Biochemist: The target is the POLO box domain of serine/threonine-protein kinase PLK from Giardia intestinalis.

Target sequence: FLKKWKLYDDGTLCLLFNTKVFQVNFADHSKVVVAHRSVTFMSEKREIYTYPSEYLKDDRFSFKELRRRVDRARKYYEIIKA

Starting antibody Fv, numbered sequentially along each chain: VH: QVQLVQSGAEVKKPGASVKVSCKAFGYTFTENNIHWVRQAPGQGLEWVGWINPETGDTKYAQKFQGRVTMTRDTSISTAYMELSRLRSDDTAVYYCARQGDLLFSSALDVWGQGTMVTVSS VL: DIQMTQSPSSVSASVGDRVTIACRASQDILLSLNWYQQRPGKAPQLLIYAATDLQSGVPSRFSGSGSGTDFTLTINSLQPEDFATYYCQQDYSKPLTFGGGTKLEIK

Predicted structure:
């Protein structure tokens, strides 16, 4: 279940679950869900993509926008986990 | 106690292959990625690659691509690394290491004791 | 590949001293930096992950700082068991890469 959450002024919502899952709902209505070995992206059009976390660390990984969103999610995560 | 126990030291000739095993204890083997890292005598640490024990998926550092194969046997909680066409500069201690349960991180929280592989004529 | 540069390559210090070790990444790696200790003849052990987070069981005299490209490991009040080689390692992108190591010798 939900362990911590924060709603930011721009409408971004961060959710930290007790199962070590972290979700960011971005202001543009897209979402990223980060787990230990997987990342799921939901576009604003509700298209869902799931990748192994380790694929995002490959420089040849084609979905560069997802990598940028995961990097943004990490910044939120480092704040909320404290 | 979480532990990784590796197979014993190996002496090989150039051109041969070696297969090092890494048996996991004290946790669910399929839940964490296993990495392989080597260290030549008197030198630093070098990442060789990793395996997802659940799926069998692997990634190797480019310098080892084509010469290394990482496998596992989930029934005995054991990961393997096989390195072929050995050269004298493959002489090193080979470690297996477990990736922890951390978000955004591939930090290696448990290491095997290491396996010395010596390649000499 | 992301190159990790450690300095110094070695340092001598006395028990009780404060020691700092620097690590520089060739590109921005955010907080994706880990520190390992390797005692002579032993496997490496994780000290710090995510640049600043102390691994369970690691004494509080160890601390990490930095983000982006410049990182520091600090050991306060050096103890005899801290005689070891220390490695930084980035986990931002593959291949995972280590610094060249810093050997800490006790005077």
């Amino acid at each position: 279940f939900l362990k911590k959450w924060k709603l930011y002024d721009d409408g971004t919502l961060c959710l930290l679950f007790n199962t070590k899952v972290f979700q960011v709902n971005f202001a543009d209505h897209s979402k990223v869900v980060v787990a230990h070995r997987s990342v799921t992206f939901m576009s604003e059009k509700r298209e869902i993509y799931t990748y192994p976390s380790e694929y995002l660390k490959d420089d040849r990984f084609s979905f560069k926008e997802l990598r940028r969103r995961v990097d943004r999610a990490r910044k939120y995560y480092e704040i909320i986990k404290a | 106690q979480v532990q990784l126990v590796q197979s014993g030291a190996e002496v090989k000739k150039p051109g041969a292959s070696v297969k090092v095993s890494c048996k996991a204890f004290g946790y669910t083997f399929t839940e964490n990625n296993i990495h392989w890292v080597r260290q030549a005598p008197g030198q630093g640490l070098e990442w060789v690659g990793w395996i997802n024990p659940e799926t069998g998926d692997t990634k190797y550092a480019q310098k080892f691509q084509g010469r290394v194969t990482m496998t596992r046997d989930t029934s005995i909680s054991t990961a393997y690394m096989e390195l072929s066409r050995l050269r004298s500069d493959d002489t090193a201690v080979y470690y297996c290491a477990r990736q922890g349960d951390l978000l955004f991180s591939s930090a290696l929280d448990v290491w095997g004791q290491g396996t010395m592989v010596t390649v000499s004529s | 590949d992301i190159q990790m540069t450690q300095s110094p390559s070695s340092v001598s210090a006395s028990v009780g001293d404060r020691v700092t070790i620097a690590c520089r990444a060739s590109q921005d790696i955010l907080l994706s930096l880990n520190w390992y200790q390797q005692r002579p003849g032993k496997a490496p052990q994780l000290l710090i992950y995510a640049a600043t987070d102390l691994q369970s069981g690691v004494p509080s005299r160890f601390s990490g700082s930095g983000s982006g490209t410049d990182f520091t490991l600090t050991i306060n009040s050096l103890q005899p068991e801290d005689f070891a080689t220390y490695y930084c390692q980035q986990d931002y992108s593959k291949p995972l890469t280590f610094g060249g190591g810093t050997k800490l010798e006790i005077k």

Structural biologist: All structures and outcomes here are computed predictions, not measurements.

Biochemist: What do heavy-chain E31→D and D101→E do?

Structural biologist: Predicted binding is unchanged, so the starting design remains the current lead. Both positions had little contact; now D31 makes a backbone hydrogen bond to target R37, and E101 rests against target H36. However, R37 loses its bonds to heavy-chain N33 and E54, perhaps cancelling those gains.

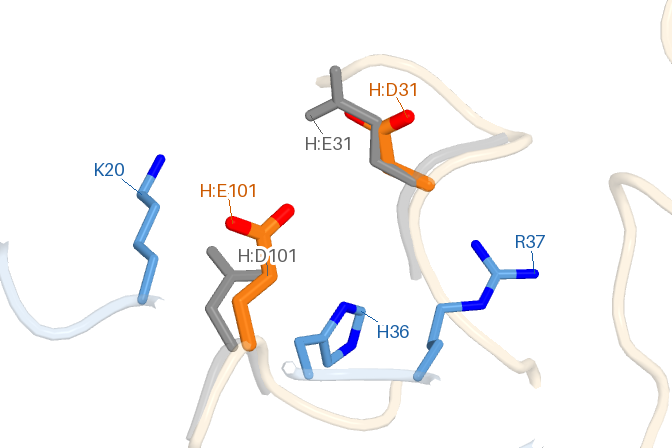
Heavy-chain E31→D and D101→E near target H36 and R37, with old side chains gray, new ones orange and target residues blue. Only one of the repeated predictions is pictured each time, with dashes for its possible hydrogen bonds; the text follows the consensus of the predictions, so the two can differ.

Biochemist: And heavy-chain W50→N with S106→Y?

Structural biologist: Predicted affinity decreases. The tryptophan lay against target E54, which the smaller asparagine hardly reaches. Y106 contacts target S53, E54 and K57, but gives up serine's hydrogen bond to K57. Either substitution could be responsible, and neither is kept.

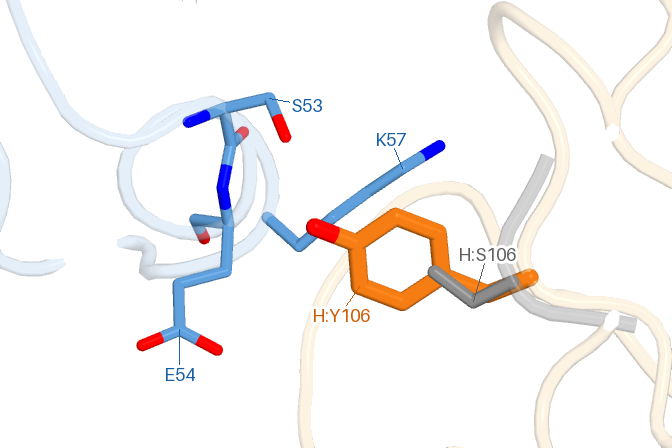
Heavy-chain S106→Y beside target S53, E54 and K57.

Biochemist: What about light-chain L30→W and A50→Y?

Structural biologist: Predicted affinity is much lower. Position 30 moves from target D71 to R74 and K75, while Y50 engages target R74 and E78, which alanine only grazed. Light-chain L31 loses its contact with E78, so the added bulk may disturb its neighbours.

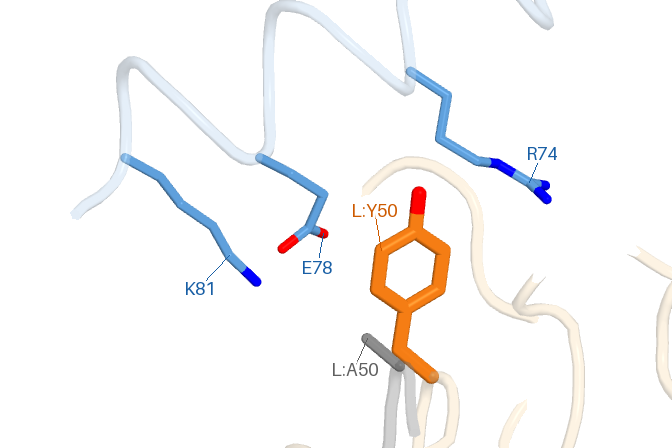
Light-chain A50→Y with target R74, E78 and K81.

Biochemist: How does the variant with light-chain S32→W and S93→D fare?

Structural biologist: Predicted binding is sharply reduced. S32 hydrogen-bonded to target R74, and S93 lay at the edge of target K57 and R67. Tryptophan may not fit at 32, but the modelled complex is too uncertain to show new contacts.

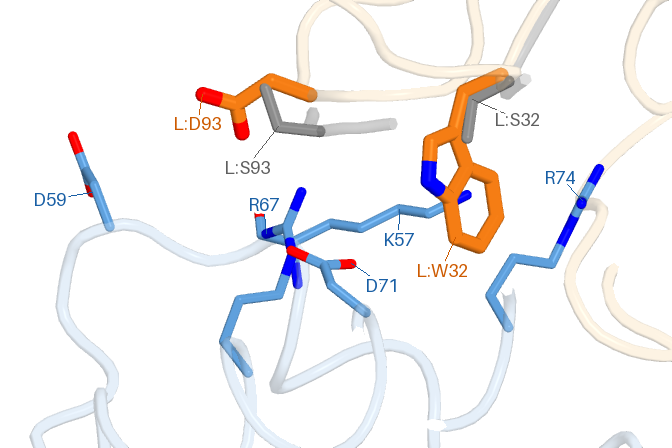
Light-chain S32→W and S93→D near target K57, R67 and R74.

Biochemist: And heavy-chain D101→S with light-chain K94→T?

Structural biologist: Predicted affinity increases slightly, making this the current lead. S101 settles against target H36, which aspartate only brushed. T94 gives up lysine's contacts with target E54, but keeps the backbone pairing with target K57 and adds a hydrogen bond to that backbone. Small polar residues may suit these sites, though their contributions aren't separated.

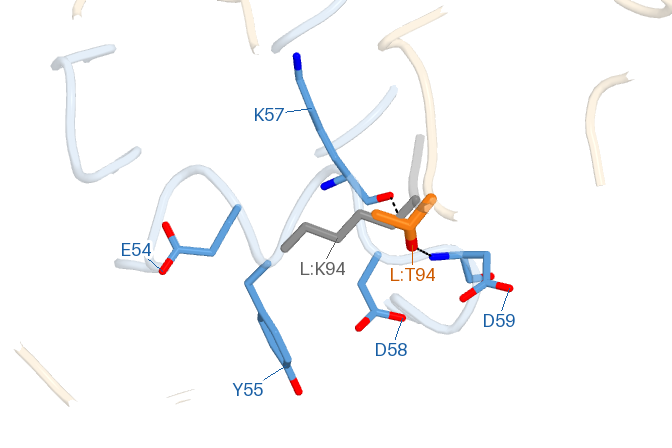
Light-chain K94→T beside target E54 and K57.

Biochemist: What happens with light-chain S32→G and S93→L?

Structural biologist: Predicted binding stays about the same, and neither is adopted. Glycine loses the hydrogen bond to target R74, which gains a backbone bond from light-chain L31. L93 trades a hydrogen bond to the target K57 backbone for packing against K57 and D59.

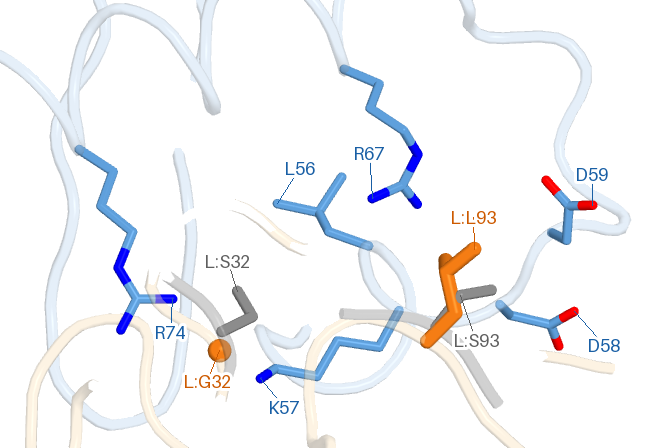
Light-chain S32→G and S93→L with target K57, D59 and R74.

Biochemist: And heavy-chain E31→D with light-chain L30→I?

Structural biologist: Predicted affinity is essentially unchanged, so the current lead stands. D31 retains the backbone hydrogen bonds to target H36 and R37, which need no particular side-chain length. I30 still touches target D71 and also reaches K75.

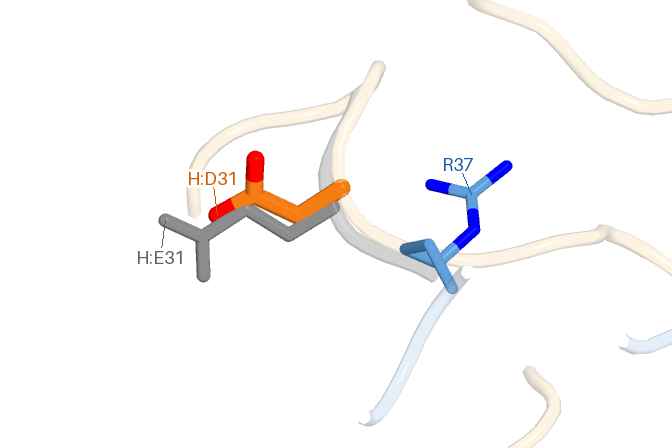
Heavy-chain E31→D beside target R37.

Biochemist: What of heavy-chain F104→Q and light-chain L31→D?

Structural biologist: Predicted affinity decreases steeply. F104 nestled among target F22, V34, V70, A73 and Y77, a largely hydrophobic patch ill suited to polar glutamine. L31 lay against target E78, which could repel aspartate. Both explanations are inferences, since this variant cannot be placed reliably on the target.

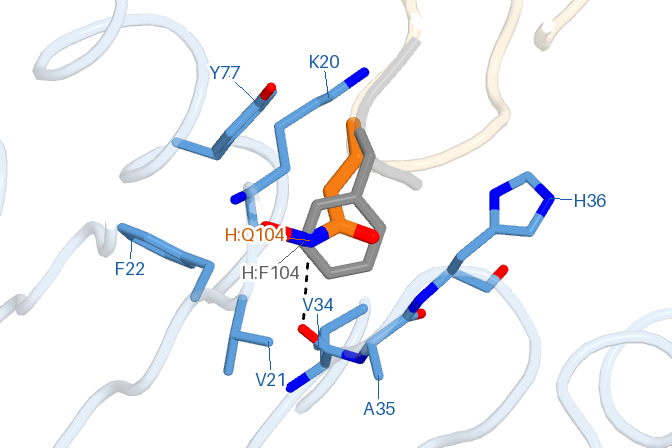
Heavy-chain F104→Q near target F22, V34 and Y77, with the old binder laid onto the new pose.

Biochemist: And heavy-chain L103→W with light-chain D91→W?

Structural biologist: Predicted binding is greatly reduced, again without a trustworthy arrangement. L103 fitted against target K20, V34, A35 and Y77, while D91 made a backbone hydrogen bond to target K57. Tryptophan may be too large at either site.

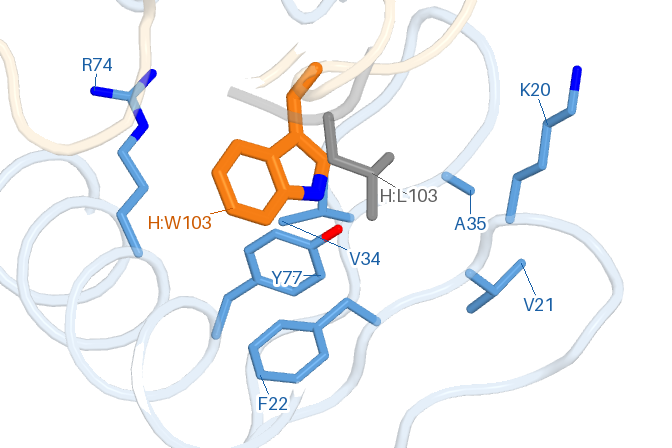
Heavy-chain L103→W among target K20, V34, A35 and Y77.

Biochemist: How about light-chain L31→Y and S93→L?

Structural biologist: Predicted binding is improved, and this variant becomes the current lead. Where L31 contacted target E78, the tyrosine spreads across R74, K75 and E78, whose long side chains offer a ring some nonpolar surface. L93 again swaps its hydrogen bond for packing against target K57 and D59. It brought no gain alongside S32→G, which points toward Y31 without isolating it.

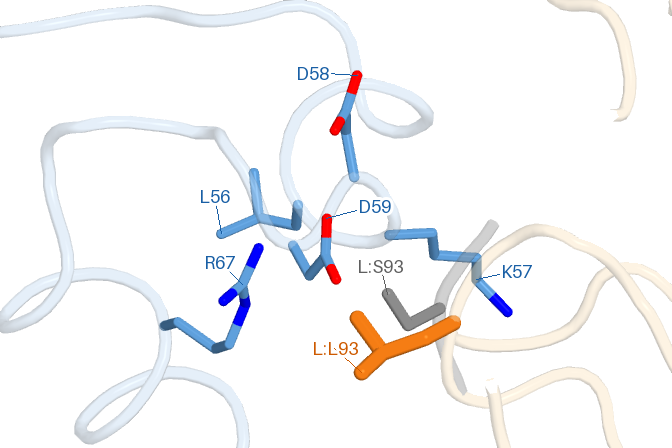
Light-chain S93→L beside target K57 and D59.

Biochemist: What do light-chain L30→I and D53→S give?

Structural biologist: Lower predicted affinity, so both are dropped. I30 adds target K75 to its D71 contact, while light-chain Y31 loses its packing against target R74. S53 removes a like charge near target E78, but replaces the salt bridge to target K81 with a hydrogen bond. Either loss might matter.

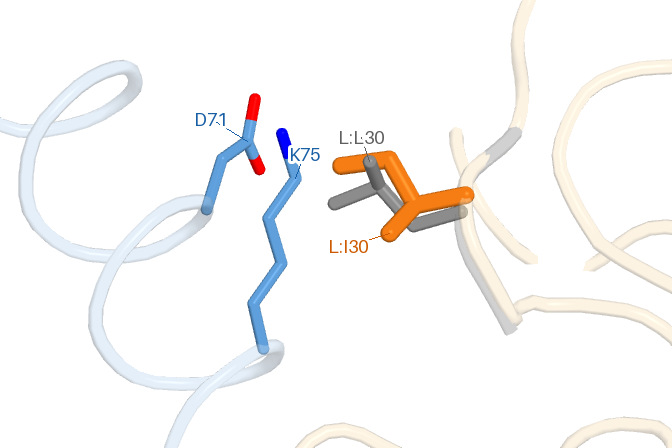
Light-chain L30→I with target D71 and K75.

Biochemist: And heavy-chain N33→S with S106→E?

Structural biologist: Predicted binding is unchanged, as is the current lead. S33 preserves the hydrogen bond to target R37. E106 leans against target K57 instead of hydrogen-bonding to it and, despite its charge, forms no salt bridge.

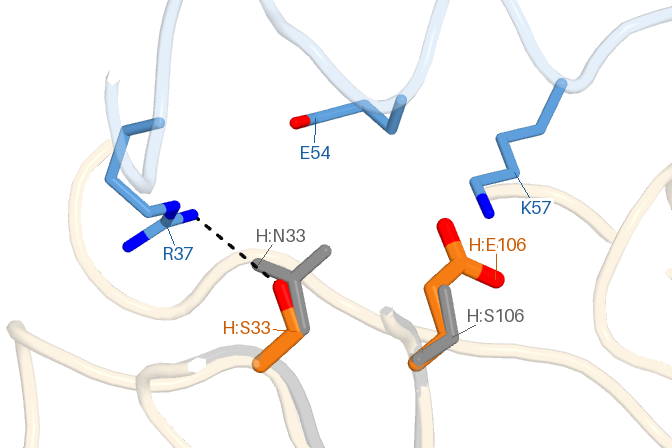
Heavy-chain N33→S and S106→E near target R37, E54 and K57.

Biochemist: What about heavy-chain N32→E and S106→Q?

Structural biologist: Predicted affinity holds level, and neither is kept. E32 hydrogen-bonds to target H36, which asparagine scarcely reached. Perhaps offsetting that, Q106 replaces the hydrogen bond to target K57 with packing, and K57 loses its salt bridge to light-chain D91.

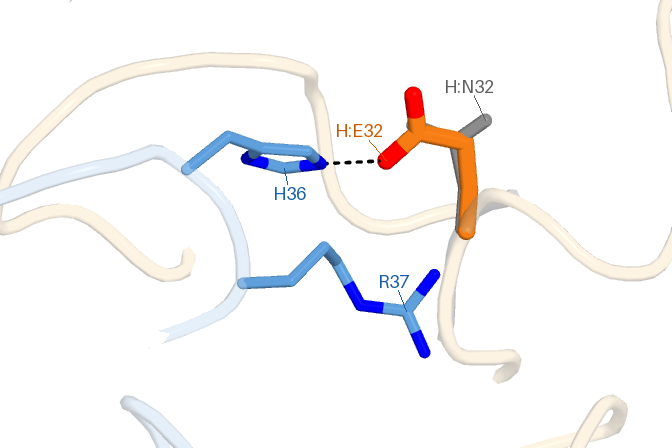
Heavy-chain N32→E beside target H36 and R37.

Biochemist: And heavy-chain L102→E with light-chain D53→S?

Structural biologist: Predicted affinity is slightly higher, and both enter the current lead. L102 only skimmed target H36, whereas E102 lies against target Y77, hydrogen-bonds to it and forms a salt bridge with K81. S53 again trades its salt bridge to K81 for a hydrogen bond. Plausibly, glutamate takes over that charge pairing while serine eases repulsion from target E78.

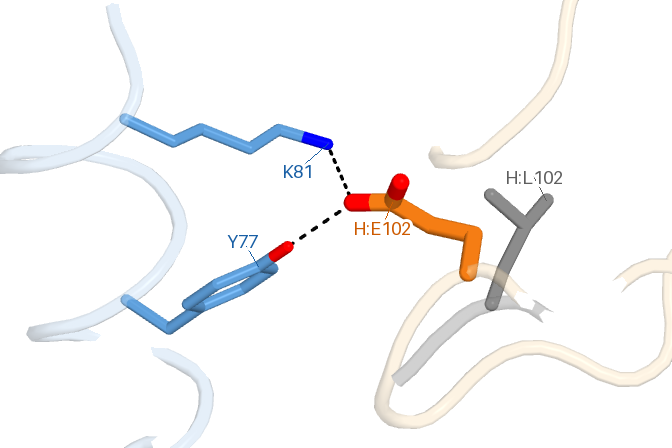
Heavy-chain L102→E with target Y77 and K81.

Biochemist: How do heavy-chain W50→Y and light-chain T94→Q compare?

Structural biologist: There is no real change in predicted binding, so the current lead stays. Tyrosine covers target E54 as tryptophan did. Q94 keeps the backbone pairing with target K57, exchanging threonine's additional hydrogen bond for packing.

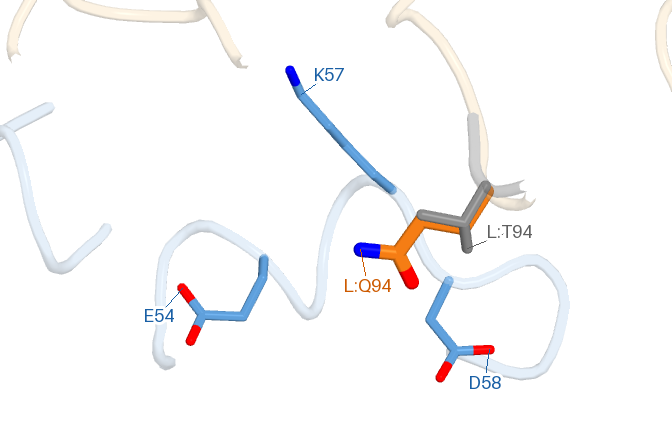
Light-chain T94→Q near target E54, K57 and D58.

Biochemist: Which variant ranks highest overall?

Structural biologist: The one carrying heavy-chain D101→S and L102→E with light-chain L31→Y, D53→S, S93→L and K94→T. Its predicted binding is greatly improved over the start, and its interface is modelled with confidence.

Its sequence: VH: QVQLVQSGAEVKKPGASVKVSCKAFGYTFTENNIHWVRQAPGQGLEWVGWINPETGDTKYAQKFQGRVTMTRDTSISTAYMELSRLRSDDTAVYYCARQGSELFSSALDVWGQGTMVTVSS VL: DIQMTQSPSSVSASVGDRVTIACRASQDILYSLNWYQQRPGKAPQLLIYAATSLQSGVPSRFSGSGSGTDFTLTINSLQPEDFATYYCQQDYLTPLTFGGGTKLEIK

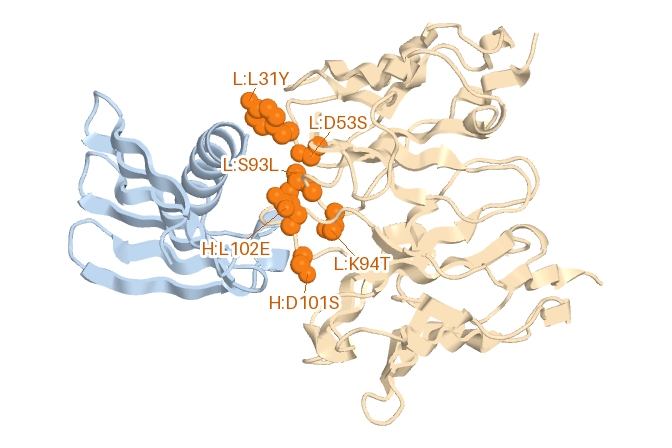
The whole final complex, with the target pale blue, the binder pale orange and side chains that differ from the start as orange spheres.

Biochemist: So what does this target want from a binder?

Structural biologist: The predictions favor a hydrophobic centre, with heavy-chain L103 and F104 against target F22, V34 and Y77. Nearby, they favor an aromatic light-chain 31 along target R74, K75 and E78, and an acidic heavy-chain 102 sharing target K81 with a neutral light-chain 53. Small polar residues suit heavy-chain 101 and light-chain 94, and leucine suits light-chain 93. Hydrogen bonds and salt bridges to target R37 and K57 complete the interface.

Because the substitutions come in pairs, individual cautions are tentative. The predictions argue against a polar heavy-chain 104, an acidic light-chain 31, losing the ring at heavy-chain 50, and large aromatics at heavy-chain 103 or light-chain 30, 32, 50 and 91.